Mutating an antibody against a Vibrionales DUF4376 protein

The starting design was an antibody Fv modelled against a stretch of largely acidic loops on a DUF4376 domain-containing protein from Vibrionales. Every structure and binding outcome here was computed, and none was measured in an experiment.

Target: MISWPSLVKLDGDDELIYVASEQDFQAECSDMILGDDDHLIDSEGDSYSLKSHSNQLSLAKRADQYSVESVTKLIRNHEFQKAEVCLMKIHFLTIEEAIQSLAFERR

Starting design: VH: EVQLVESGGGLVQPGGSLRLSCAASGFDDDNKSFHWVRQAPGKGLEWVASIYVNVNITYYADSVKGRFTISADTSKNTAYLQMNSLRAEDTAVYYCARRRPGSSPRAPPAYWGQGTLVTVSS VL: DIQMTQSPSSLSASVGDRVTITCRASQSIFRSLAWYQQKPGKAPKLLIYSASKLQSGVPSRFSGSRSGTDFTLTISSLQPEDFATYYCQQRVLLPITFGEGTKVEIK

Predicted complex (target, then binder):
Amino acid sequence: MISWPSLVKLDGDDELIYVASEQDFQAECSDMILGDDDHLIDSEGDSYSLKSHSNQLSLAKRADQYSVESVTKLIRNHEFQKAEVCLMKIHFLTIEEAIQSLAFERR
Amino acid sequence: EVQLVESGGGLVQPGGSLRLSCAASGFDDDNKSFHWVRQAPGKGLEWVASIYVNVNITYYADSVKGRFTISADTSKNTAYLQMNSLRAEDTAVYYCARRRPGSSPRAPPAYWGQGTLVTVSS
Amino acid sequence: DIQMTQSPSSLSASVGDRVTITCRASQSIFRSLAWYQQKPGKAPKLLIYSASKLQSGVPSRFSGSRSGTDFTLTISSLQPEDFATYYCQQRVLLPITFGEGTKVEIK
Repeated sequence: MISWPSLVKLDGDDELIYVASEQDFQAECSDMILGDDDHLIDSEGDSYSLKSHSNQLSLAKRADQYSVESVTKLIRNHEFQKAEVCLMKIHFLTIEEAIQSLAFERR
Repeated sequence: EVQLVESGGGLVQPGGSLRLSCAASGFDDDNKSFHWVRQAPGKGLEWVASIYVNVNITYYADSVKGRFTISADTSKNTAYLQMNSLRAEDTAVYYCARRRPGSSPRAPPAYWGQGTLVTVSS
Repeated sequence: DIQMTQSPSSLSASVGDRVTITCRASQSIFRSLAWYQQKPGKAPKLLIYSASKLQSGVPSRFSGSRSGTDFTLTISSLQPEDFATYYCQQRVLLPITFGEGTKVEIK
């Protein structure tokens, strides 16, 4: 069971995609060209590989687990790429809180 | 060393068919994606079709969907573009392209052939 | 479909000038933008991938940058061999799309 909200990490890109639900995930990502190392990170730190099947995406749990620190590092990289500013003061207590900090970055 | 050679272009009447080939040599990897991009005379670049052989997925531009079929023979490291029901607006130089070995499926092609001209005219 | 609006359509510049070409995506394509150079009668040549990364063998006078959905190719000091048409391309969302091109002419 995936803990929402989640982040999608595209291999080779530091920008993260916030997804609030399974429906949001399908709406945001179903037309994407996917790589083998692309994955979703849920609010509990579990990661899931993405596979395209026809017009839908499926998620397969990976062995990798994220910590608050590793998610925070991803968010710092995301903010640096967008603003070109070092945001080393960004800190979070939980993975869910870290992921929710990106909720307002809608297209 | 690394080469992509397109072939199969020529003059054809509207409604006709052609089959393009793209022979790849000098690649020794599992990066088995091929991309067709065309350029009408005096115009810009237009993506036509892509095949990702390792996952058996094909994609087509709307302008060619239902008329063109991309395929590949991995044993020959060759891709094909079967073009049916050709129209005057399909007249273009057709390029075959491939991305760098080990790169992301989203990576832009770094290797290109010199193109083959397709002319659709009555 | 994602439209890639490229500007200007053409420009004239002198050797040594700083040249800037822009490309705007109609929606987010993250950092998945490439810049190509094409000379008459030749296949396109990849210059920049992932918005800002220089392809191997490309002179360092070429650089790419991103601000949201606005992307820029810069030639810091134009050389005679830089006379060409330049295209941007996105490859994250289907259908794959190119900008309409920018023809760079040397005065």

Numbering runs sequentially along each chain. Antibody residues are marked heavy or light, and the rest belong to the target.

Heavy Tyr52, heavy Arg106, light Leu94 and light Ile96 gathered around the target's Ile33. Light CDR3 made backbone hydrogen bonds with Asp31 and Ile33, light CDR1 lay by Asp13, Glu15 and Ile17, and light Arg66 in the framework formed a salt bridge with Glu15.

Round one combined heavy Pro105Ser/Arg106Tyr with light Arg91Tyr and scored below the start. The variant could not be placed reliably, so its contacts are unknown. Heavy Arg106, in CDR3, had rested against Leu10 and Ile33, hydrogen-bonded to the backbone of Asp11 and Ile33, and paired with Asp38. Tyrosine lacks the charge for that pairing, though either accompanying mutation could also have mattered.

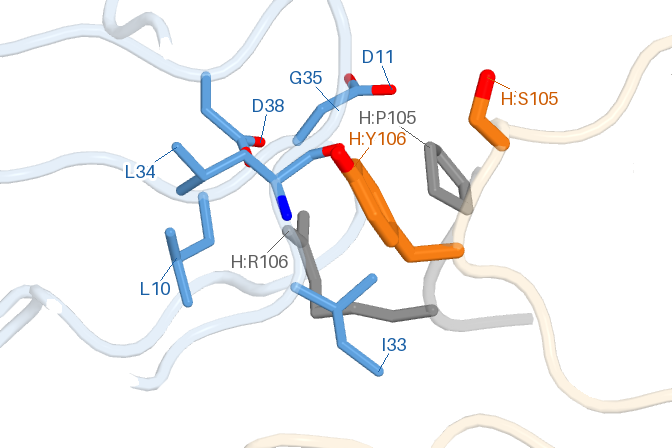
Heavy Arg106Tyr and Pro105Ser overlaid on the earlier pose near Ile33 and Asp38, with old side chains gray, new ones orange and target residues blue. In every panel, a dashed line is a polar contact in that particular model; a bond that most other predictions lack is treated as absent in the text.

Round two, light Arg31Trp/Ser50Glu/Ile96Ser, gave a poorer predicted binder, again with an uncertain pose. Light Arg31 had touched Asp13 and Gln81, light Ile96 had packed against Ile33, and light Ser50 had no lasting contact. Adding negative charge near an acidic surface or shrinking a hydrophobic side chain might explain the result.

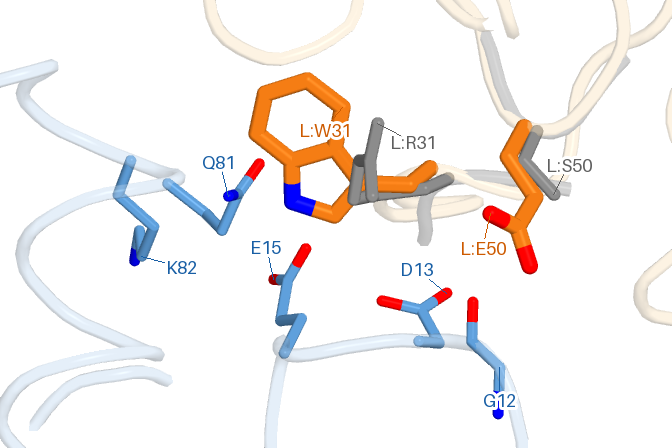
Light Arg31Trp and Ser50Glu overlaid on the earlier pose near Asp13, Glu15 and Gln81.

In round three, heavy Pro105Phe with light Arg31Lys/Leu94Asp scored level with the start. The phenylalanine added Ile33 to proline's contacts with Leu34 and Gly35, while the lysine only grazed arginine's former partners. Light Asp94 kept the backbone bond to Asp31, which needs no particular side chain.

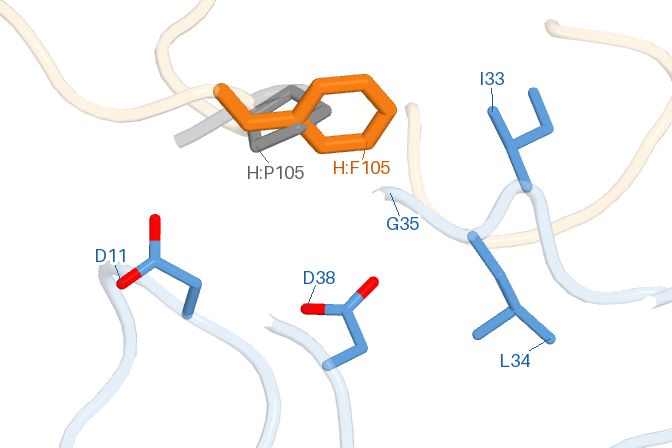
Heavy Pro105Phe near Ile33, Leu34 and Gly35, with the old binder overlaid on the new pose.

Round four tried heavy Pro105Asn with light Arg31Ile/Val92Phe, with no real predicted change. Light Phe92 reached the hydrophobic Leu10 and Met32, but heavy Asn105 made only glancing contact and light Ile31 lost the bond to Gln81. Gains and losses may have cancelled.

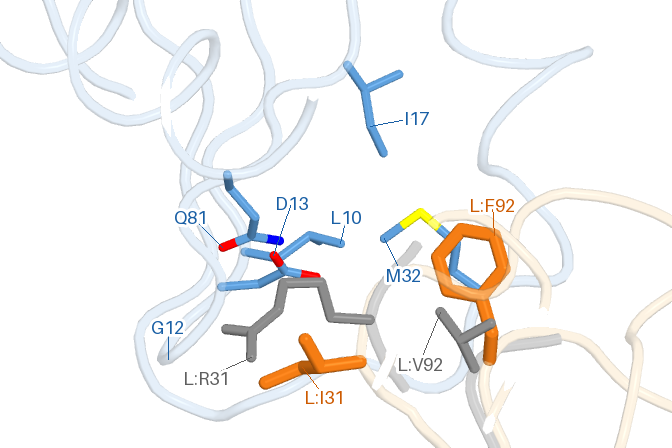
Light Val92Phe and Arg31Ile near Leu10, Asp13, Met32 and Gln81.

Heavy Arg106Ser with light Arg31His underperformed in silico in round five, and no dependable pose emerged. Serine is too short and uncharged to replace the salt bridge to Asp38. Since light position 31 had already changed twice without a net penalty, the heavy mutation was the likelier cause.

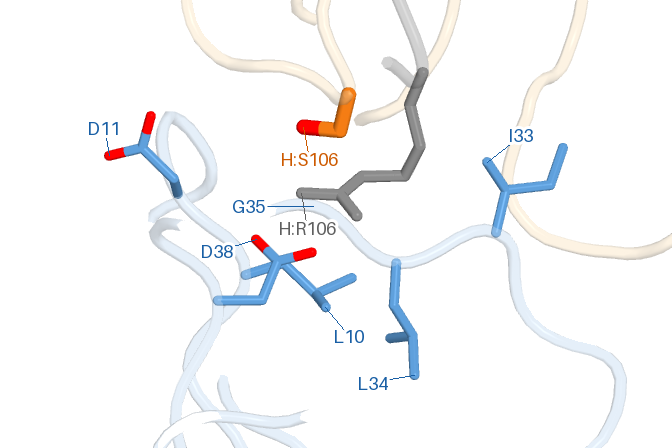
Heavy Arg106Ser near Asp11, Ile33 and Asp38.

Round six, light Phe30Tyr/Val92Leu, scored about the same as the start. The tyrosine kept Ile17 and gained a hydrogen bond to Glu28, but gave up packing against Leu10 and Glu15. The leucine picked up Met32.

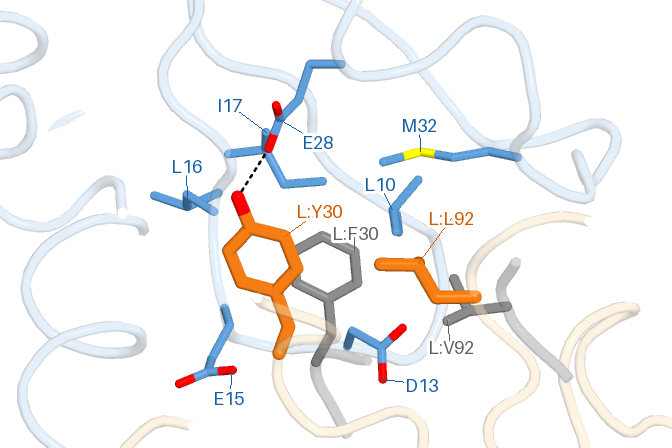
Light Phe30Tyr and Val92Leu near Ile17, Glu28 and Met32.

Round seven joined heavy Arg106Phe to light Leu94Gly/Ile96Leu and brought a predicted loss, with the pose unresolved. All three original residues had touched Ile33. Phenylalanine cannot form arginine's side-chain bonds, and glycine has no side chain to pack. The start remained the best design so far.

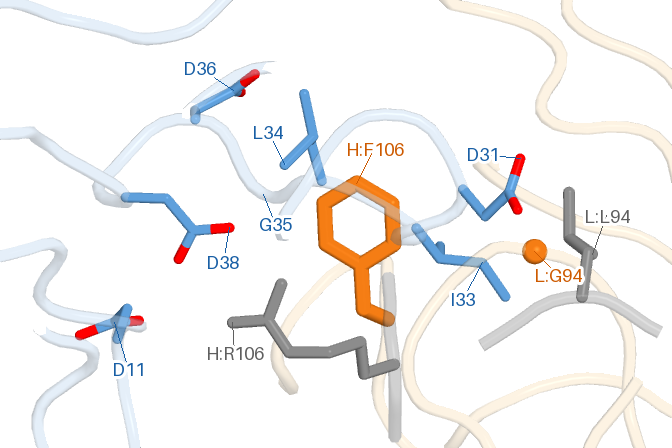
Heavy Arg106Phe and light Leu94Gly overlaid on the earlier pose near Asp31, Ile33 and Asp38.

Round eight, light Phe30Arg/Arg91Leu/Leu93Arg, produced a large predicted gain. Light Arg30 still packed against Glu15 and Ile17, and added a salt bridge to Asp13 and a bond to the Glu15 backbone. Light Arg93 kept leucine's contact with Met32 while pairing with Glu28 and Asp31. Light Leu91 settled against Ile33, which arginine had only brushed. The mutations plausibly put charge beside acids and a hydrocarbon beside a hydrophobic residue, although their shares cannot be separated. All three were carried forward.

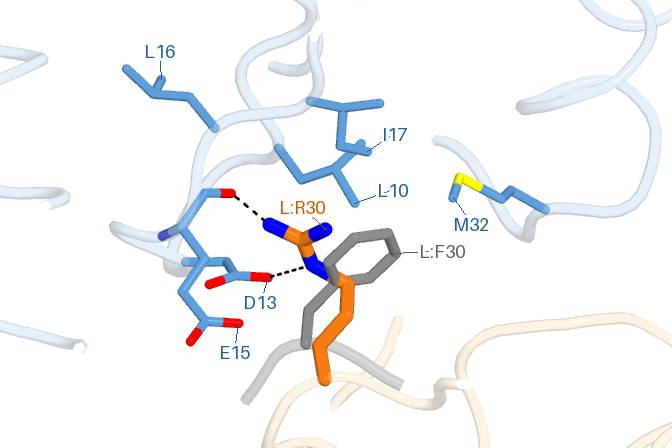
Light Phe30Arg near Asp13, Glu15 and Ile17.

In round nine, heavy Val55Ser with light Val92Phe scored above that design, and both were kept. Light Phe92 again covered Leu10 and Met32, a natural fit for an aromatic ring. Heavy position 55 went from grazing Asp36 to no consistent contact, and light Arg30 lost its Asp13 salt bridge, Glu15 backbone bond and Ile17 packing. The ring may have helped, but it had also appeared in round four's neutral combination.

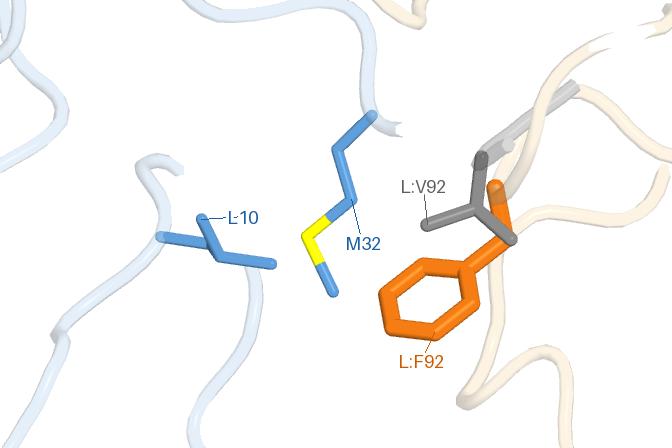
Light Val92Phe beside Leu10 and Met32.

Round ten, heavy Pro105Phe with light Phe92Tyr/Leu94Asn, fell below the best design so far in the predictions. Heavy Phe105 packed more closely than proline, but light Tyr92 lost Leu10, light Asn94 stopped packing against Asp31, and heavy Tyr59 no longer packed against Ile33. Tyrosine's hydroxyl may suit the hydrophobic patch poorly.

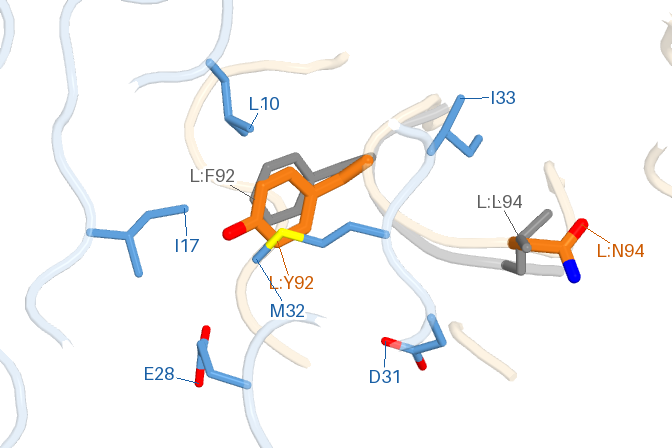
Light Phe92Tyr and Leu94Asn near Leu10, Asp31, Met32 and Ile33.

Round eleven brought heavy Ile57Asn/Thr58Ile and light Leu94Phe, a better predicted binder that became the best design so far. Heavy Ile57 had only skimmed Ser52, whereas asparagine hydrogen-bonded to its side chain and to the backbone of Ser52, Ser54 and Asn55. Heavy Ile58 bonded to Asn55 through its backbone, and heavy Ser55 and Asn56 engaged Ser54. Light Phe94 retained the Asp31 bond and Ile33 contact. This polar foothold for heavy CDR2 probably outweighed some lost heavy-chain packing on Ile33 and Leu10.

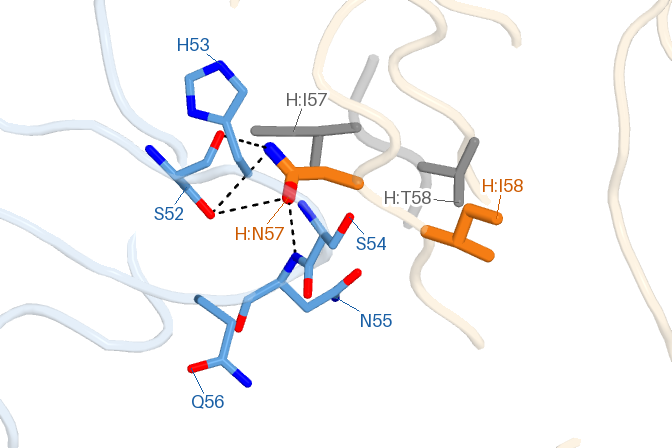
Heavy Ile57Asn and Thr58Ile beside Ser52, Ser54 and Asn55.

Round twelve, heavy Asn56Gly/Pro105Asn with light Lys53Ser, roughly tied in silico. Heavy Gly56 dropped the bond to Ser54, and heavy Asn105 traded packing against Gly35 and Asp36 for a bond to the Leu34 backbone. Light position 53 made no regular contact either way.

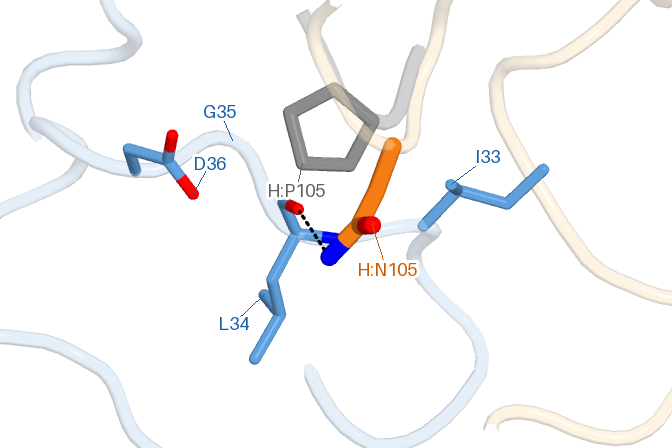
Heavy Pro105Asn near Leu34, Gly35 and Asp36.

In round thirteen, heavy Asn56Ser/Arg106Gly with light Phe92Ile scored far below the best design so far. Heavy Gly106 lost the Asp38 salt bridge and the bonds to Asp11 and Ile33, while light Ile92 left Leu10 and Met32 unpacked. Heavy Ser56 lost the Ser54 bond too, but the previous round had tolerated that, pointing to the other two mutations.

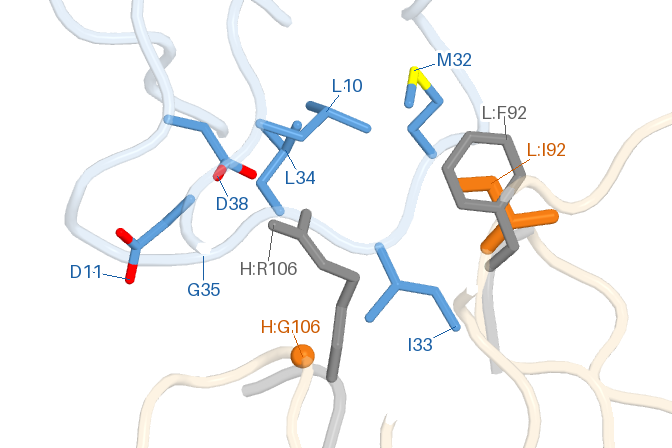
Heavy Arg106Gly and light Phe92Ile near Leu10, Met32, Ile33 and Asp38.

Round fourteen, heavy Asn57Arg with light Leu91Lys/Phe94Leu, was a predicted loss. Heavy Arg57 bonded to the backbone of Leu34 and Leu50 instead, and the CDR2 bonds to Ser52, Ser54 and Asn55 disappeared. Arginine was probably too long for asparagine's niche. Light Lys91 brought a charge against Ile33, while light Leu94 preserved phenylalanine's contacts.

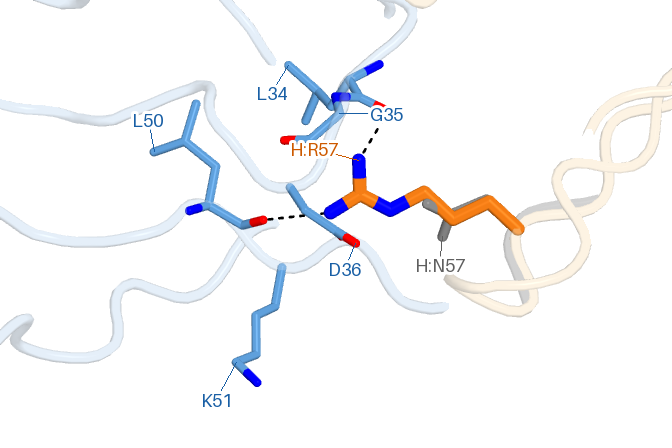
Heavy Asn57Arg near Leu34 and Leu50, with the old binder overlaid on the new pose.

Round fifteen, heavy Asn31Asp/Asn56Gly with light Arg30Leu, left the prediction essentially unchanged. Heavy position 31 lost a faint contact with Asp36, and heavy Gly56 again gave up the Ser54 bond. Light Leu30 packed against Asp13, Glu15 and Ile17 as arginine had, without the bond to Glu15, suggesting that charge was dispensable there.

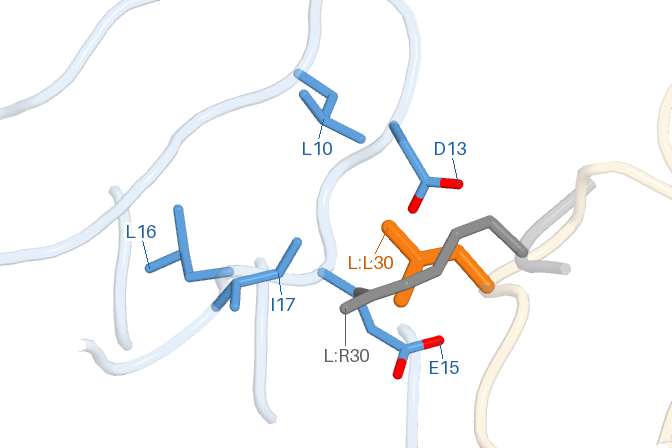
Light Arg30Leu near Asp13, Glu15 and Ile17.

The best design overall was that of round eleven, carrying heavy Val55Ser/Ile57Asn/Thr58Ile and light Phe30Arg/Arg91Leu/Val92Phe/Leu93Arg/Leu94Phe. It was a far better predicted binder than the start, with a confidently modelled interface.

Final design: VH: EVQLVESGGGLVQPGGSLRLSCAASGFDDDNKSFHWVRQAPGKGLEWVASIYVNSNNIYYADSVKGRFTISADTSKNTAYLQMNSLRAEDTAVYYCARRRPGSSPRAPPAYWGQGTLVTVSS VL: DIQMTQSPSSLSASVGDRVTITCRASQSIRRSLAWYQQKPGKAPKLLIYSASKLQSGVPSRFSGSRSGTDFTLTISSLQPEDFATYYCQQLFRFPITFGEGTKVEIK

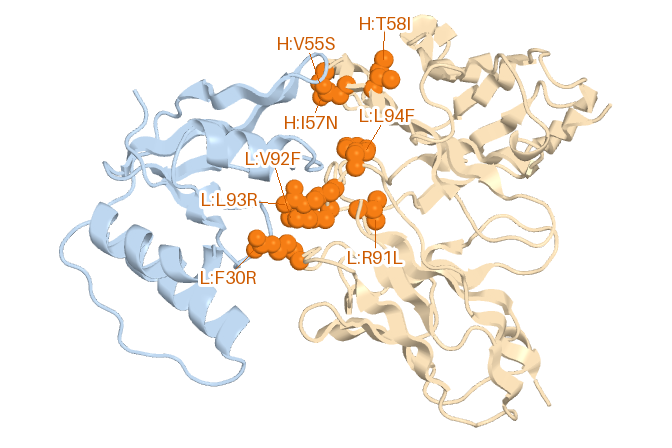
The final complex, with the target pale blue, the binder pale orange and side chains that differ from the start as orange spheres.

For this target, the predictions favor hydrophobic packing around Ile33, flanked by well-placed arginines. Heavy Arg106 reaches Asp38 and nearby backbone, and every variant replacing it scored lower, though it never changed alone. Light Arg93 meets Glu28 and Asp31, light Phe92 covers Leu10 and Met32, and light residues 94 and 96 pack against Ile33. At heavy 57, a compact polar asparagine suits the Ser52 to Asn55 stretch. Heavy 56 and 105 and light 30 and 31 appear more forgiving. The predictions argue against removing heavy Arg106, trading light Phe92 for tyrosine or isoleucine, or adding positive charge indiscriminately, as at heavy 57 and light 91.